Minibinder variants against the molybdopterin synthase sulfur carrier subunit

The target was the sulfur carrier subunit of molybdopterin synthase from Alcaligenes, a small protein that delivers sulfur during molybdenum cofactor synthesis. The site covered parts of several strands and their neighboring loops.

Target sequence: MTSPLTLRVLYFAQVAERTGQRQENWEWPQEGTVQQWTDALLQRHPNLSDMAGRLHVAVNQFHAKPTDPVRPGDEVAVFEPVTGG

Starting binder sequence: PPLPPPRTPAERRAYDATEARRELEIMTRIVRNAERQGEASDELRRAYEEHVRKARRAARRAQ

In silico complex, binder last:
Amino acid sequence: MTSPLTLRVLYFAQVAERTGQRQENWEWPQEGTVQQWTDALLQRHPNLSDMAGRLHVAVNQFHAKPTDPVRPGDEVAVFEPVTGG
Amino acid sequence: PPLPPPRTPAERRAYDATEARRELEIMTRIVRNAERQGEASDELRRAYEEHVRKARRAARRAQ
């Protein structure tokens, strides 16, 4: 259950290993963009910086673009795609 | 529901399998939503496939 002034952040795969947790309640009292949230993510978890350009974000289970909104109460999943091949 | 912290290697393997399965369930929903919108990229599909492989590997290790 997410407070109306927070995000429910879900960390997958290598992101979960780097942050040391599978989820986090994140204070987010005002609408922002995915880009603004991603910048804040890297400030809070700087050990993600080497994968920053490869991170994907989904908002409420919809894959999101950097300009998409992130609103209080949203569920935000972040994961690294397999680069390859 | 969360599993208790693992105390043995066997419990660690079961914990990892459960964790990988939960991640795959969410990733499956993300990909399905993208497919319905005609927006499933190759990168997103590859991330899904990696989660499938992770879940299968973890399940085999937990047997």

The 63-residue binder faced the site with two helices. The first lay against target Phe12, Arg22, Ala58, Gln61, Phe62 and Phe79, and the second against target Phe12, His63, Phe79, Pro81 and Val82. None of these binders was made or assayed; all structures and binding effects were computed. Each mutant was built on and compared with the working design, the best sequence up to that point.

Mutant 1. The binder with glutamate 23 changed to arginine was predicted to hold the target less well than the starting design. Glu23, in the first helix, had rested against target Phe12. The mutant could not be placed reliably, so its contacts offered no explanation, although a positive charge may have been unwelcome near target Arg22.

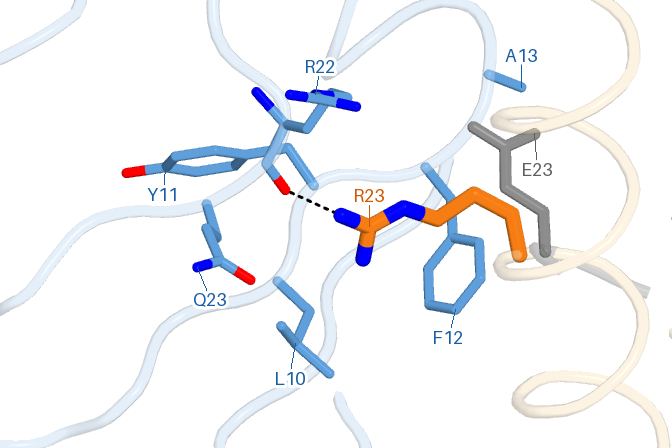
Glutamate 23 to arginine, with the old side chain in gray, the new one in orange and target residues, including Phe12, Ala13 and Arg22, in blue. Here and below, any dashes link polar atoms that lie close in one sampled model; only those that persist from model to model count as bonds in the text.

Mutant 2. In terms of predicted binding, asparagine 33 to phenylalanine was a large step backward. Binder Asn33 had hydrogen-bonded to the backbone of target Gln61 and touched target Phe62, whereas the mutant's placement was uncertain. A phenyl ring cannot form that hydrogen bond, which may account for the loss.

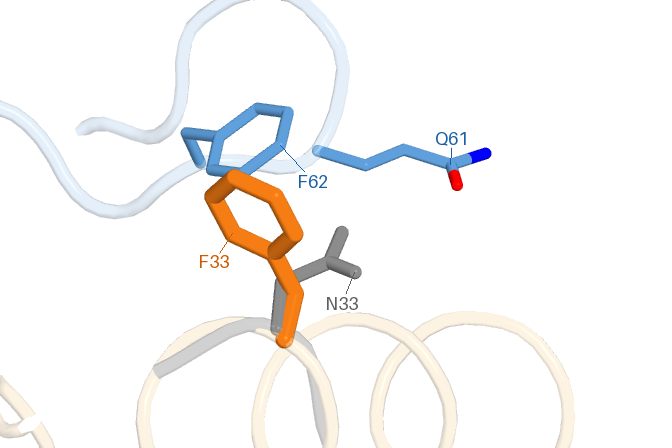
Asparagine 33 to phenylalanine, overlaid on the earlier pose beside target Gln61 and Phe62.

Mutant 3. Tyrosine 15 to asparagine was roughly neutral for computed binding and was not kept. Binder Tyr15 had leaned on target Arg22, while the shorter asparagine made no consistent contact with the target. The ring apparently contributed little.

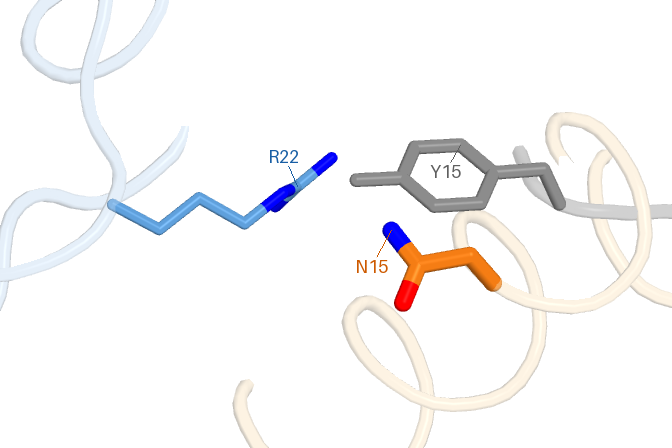
Tyrosine 15 to asparagine, with target Arg22.

Mutant 4. Alanine 47 to isoleucine was predicted to improve binding greatly. In the second helix, Ala47 had touched target Phe79 and Pro81; isoleucine kept both and also reached target His56 and Val82. The larger, branched side chain probably filled space that a methyl group had left open over this mostly nonpolar surface. This mutant became the working design.

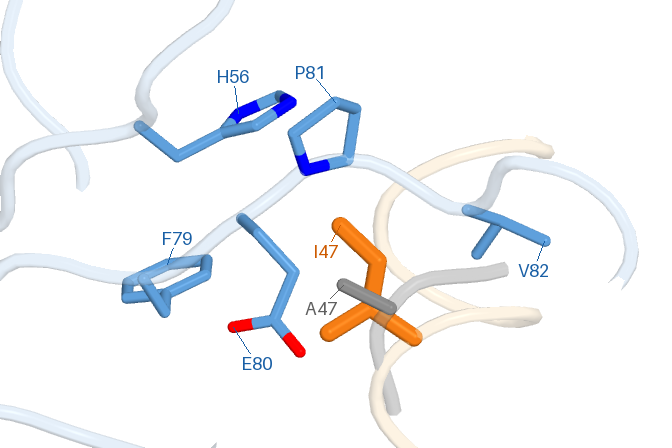
Alanine 47 to isoleucine, among target His56, Phe79, Pro81 and Val82.

Mutant 5. With glutamate 50 changed to tryptophan, the binder was expected to stick to the target better than the working design. Glu50 had only grazed target Val82, but tryptophan lay against both Val82 and target Ala13. A broad ring presumably covered these small nonpolar side chains better than a carboxylate could. The mutation was carried forward.

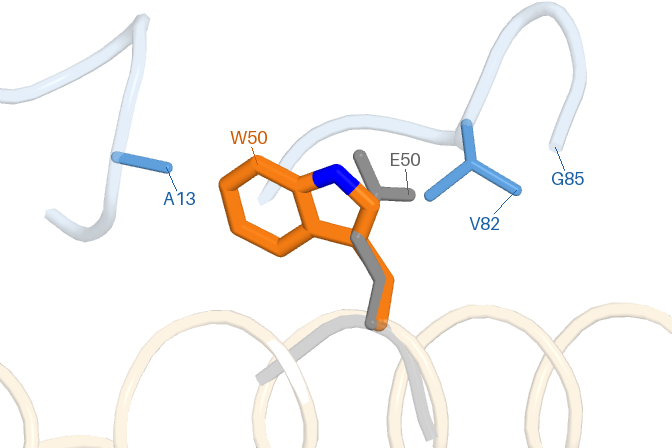
Glutamate 50 to tryptophan, with target Ala13, Val82 and Gly85.

Mutant 6. For modelled binding, glutamine 37 to arginine was neither a gain nor a loss, and glutamine stayed. Both side chains rested on target Phe62. Either can lay methylene groups against an aromatic ring, and the added charge seemed to bring nothing.

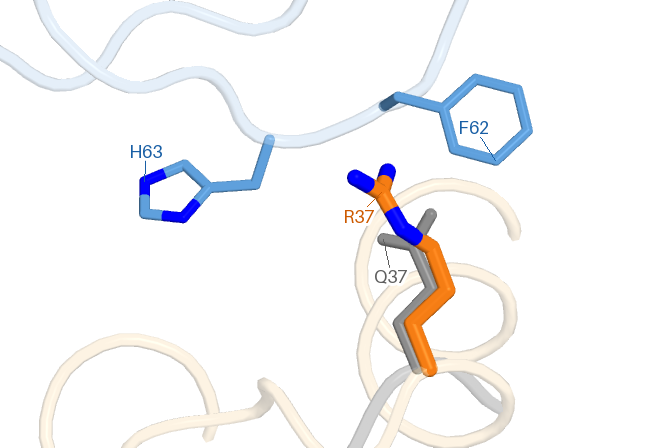
Glutamine 37 to arginine, beside target Phe62 and His63.

Mutant 7. Arginine 46 to asparagine was about neutral for predicted binding and was not adopted. This second-helix position only brushed target Val82 before and after, suggesting that it was too peripheral for the change in length and charge to matter.

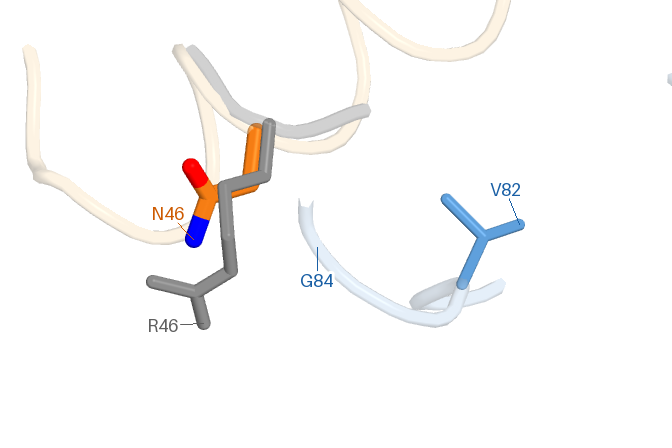
Arginine 46 to asparagine, with target Val82 and Gly84.

Mutant 8. Glutamate 43 to valine was computed to impair binding severely. Binder Glu43 had touched and hydrogen-bonded to target His56; valine met His56 and target Pro81 but could not supply the bond. Elsewhere, the salt bridge to target Arg22 passed from binder Glu19 to Asp16, binder Ile47 traded target His56 for Glu80, and binder Glu23 lost a hydrogen bond to the backbone of target Ala13. The glutamate may therefore have helped to seat the whole interface.

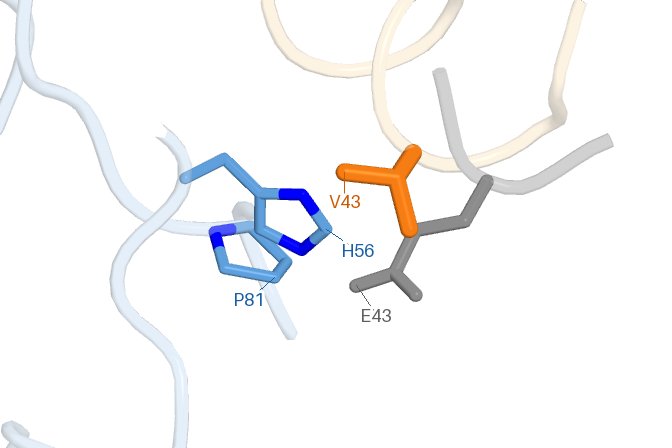
Glutamate 43 to valine, beside target His56 and Pro81.

Mutant 9. The binder with proline 1 changed to alanine was predicted to stick about as well as the working design, which was retained. In the binder's opening loop, Pro1 had just skimmed target Gln23, and alanine made no lasting contact, so there was probably little to lose.

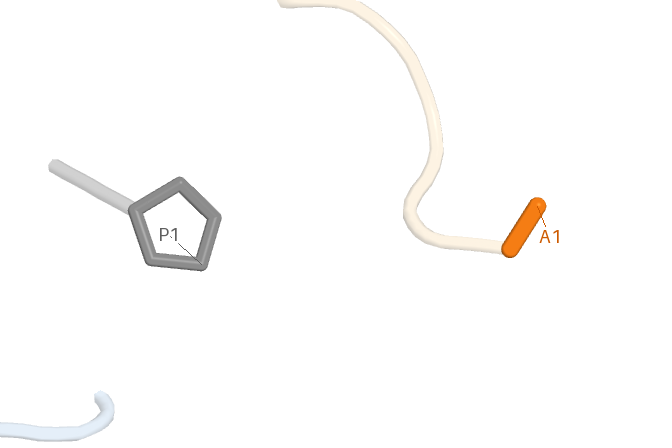
Proline 1 to alanine, with the old binder overlaid on the new pose and no target residue near enough to draw.

Mutant 10. In terms of computed binding, tyrosine 15 to glutamine was neither an advance nor a setback, and tyrosine remained. Binder Tyr15 made only glancing contact with target Arg22 in the working design, and glutamine had no regular partner. As with asparagine at this position, the ring appeared dispensable.

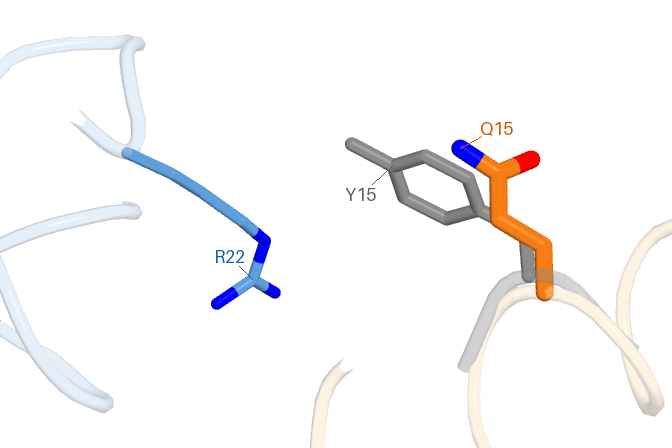
Tyrosine 15 to glutamine, with target Arg22.

Mutant 11. Methionine 27 to lysine was strongly unfavorable for predicted binding. Binder Met27 had spanned target Phe12 and Phe79; lysine kept only Phe79, and the binder shifted. Binder Glu23 lost its hydrogen bond to the target Ala13 backbone, and binder Glu43 lost both its bond and its packing with target His56. A new salt bridge from binder Lys54 to target Glu80 did not compensate. The likely cause was the cost of burying a charge beside two aromatic rings.

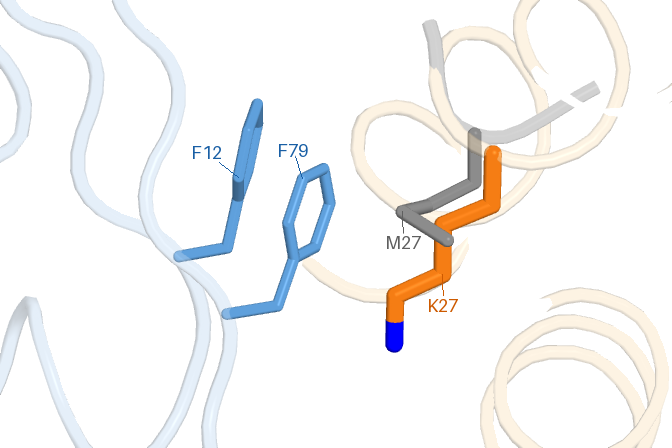
Methionine 27 to lysine, beside target Phe12 and Phe79.

Mutant 12. Glutamate 19 to valine was predicted to improve binding and entered the working design. Binder Glu19 had lain against target Arg22 and formed a salt bridge with it, while valine kept only the packing. Valine may have suited the arginine's nonpolar stem, but the contacts did not clearly explain the gain.

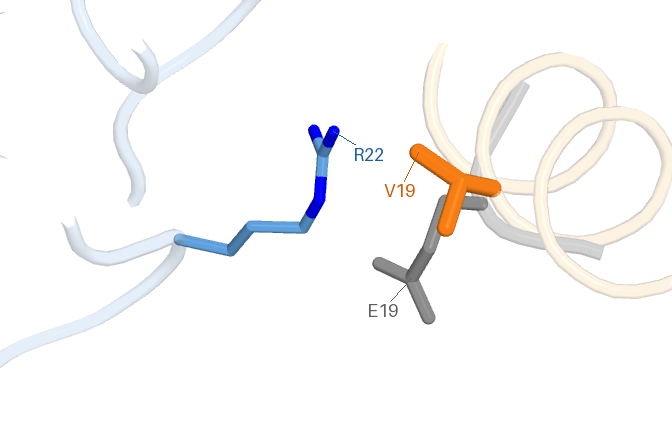
Glutamate 19 to valine, beside target Arg22.

Mutant 13. With isoleucine 30 changed to serine, the binder was expected to hold the target far less well than the working design. Ile30, in the first helix, had nestled against target Ala58, Gln61 and His63. The mutant had no dependable binding position, plausibly because a small polar side chain left that space unfilled.

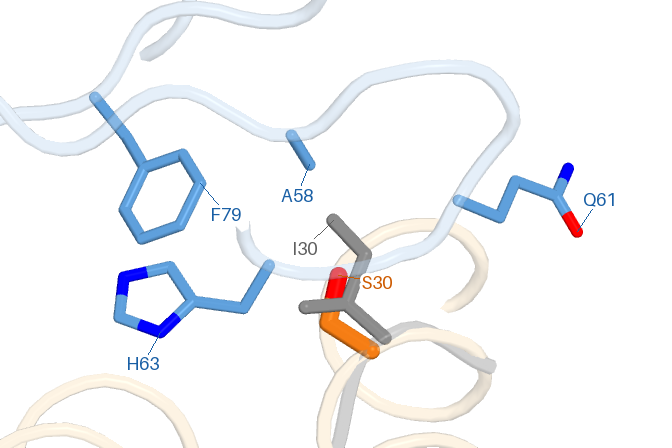
Isoleucine 30 to serine, overlaid on the earlier pose among target Ala58, Gln61, His63 and Phe79.

Mutant 14. In terms of modelled binding, lysine 54 to arginine was an improvement and was kept. Binder Lys54 had scarcely reached target Ala13, whereas arginine settled against it, although this put a positive charge near target Arg22. The fuller contact apparently outweighed any repulsion.

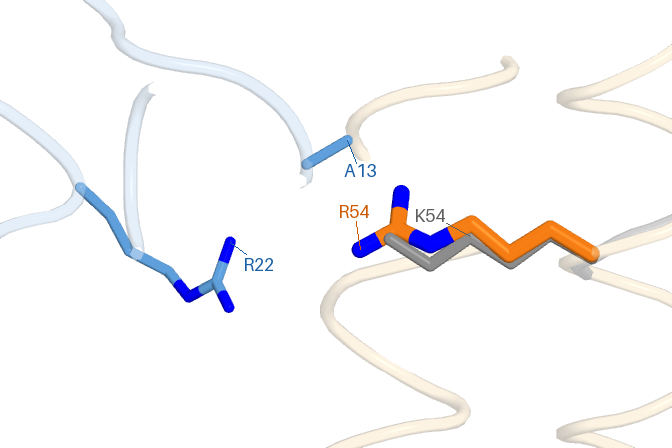
Lysine 54 to arginine, with target Ala13 and Arg22.

Mutant 15. Isoleucine 47 to asparagine was unfavorable for computed binding. Binder Ile47 had contacted target His56, Phe79 and Pro81. Asparagine kept only Phe79 and added a hydrogen bond to the backbone of target Glu80, while binder Glu43 picked up contact with Pro81. These additions seemingly could not replace the broad nonpolar packing, in line with isoleucine's advantage over alanine.

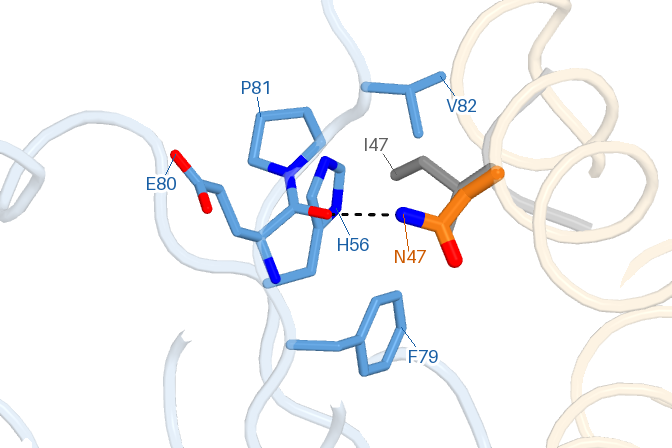
Isoleucine 47 to asparagine, among target His56, Phe79, Glu80 and Pro81.

Mutant 16. Isoleucine 30 to glycine was predicted to weaken binding greatly. Binder Ile30 had touched target Ala58, Gln61, His63 and Phe79, and without it no trustworthy arrangement of the complex emerged. Glycine can also destabilize a helix, but the similar result with serine pointed to the missing hydrophobic bulk.

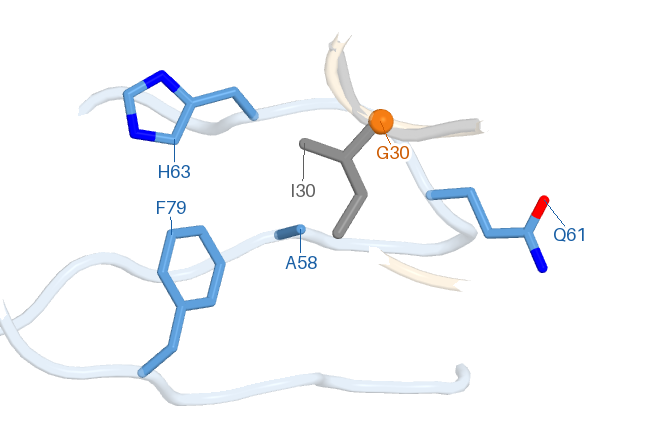
Isoleucine 30 to glycine, overlaid on the earlier pose among target Ala58, Gln61, His63 and Phe79.

The best design overall was mutant 14, which combined alanine 47 to isoleucine, glutamate 50 to tryptophan, glutamate 19 to valine and lysine 54 to arginine. It was predicted to bind far better than the starting design, and its interface was modelled with confidence.

Final binder sequence: PPLPPPRTPAERRAYDATVARRELEIMTRIVRNAERQGEASDELRRIYEWHVRRARRAARRAQ

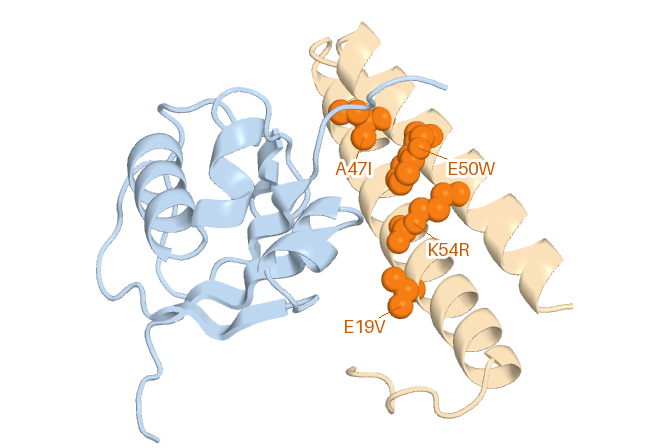
The final complex, with the target in pale blue, the binder in pale orange and the side chains that differ from the start as orange spheres.

The predictions favored a hydrophobic center: binder Met27 across target Phe12 and Phe79, binder Ile30 against target Ala58 and its neighbors, and binder Ile47 over target His56, Phe79 and Pro81. Binder Ile26, Leu44 and His51 also touched this surface but were not varied. Farther out, the preferred binder residues were tryptophan at 50 and arginine at 54, both on target Ala13, and valine at 19 against target Arg22. Binder positions 1, 15, 37 and 46 were indifferent to the substitutions tried.

The predictions also favored keeping polar side chains that had specific partners: binder Asn33 at the target Gln61 backbone, binder Glu43 at target His56, and binder Glu23, which in the final model bonded to the target Ala13 backbone and formed a salt bridge with target Arg22. They argued against nonpolar replacements at binder positions 33 and 43, positive charge at 23 and 27, and small or polar side chains at 30 and 47.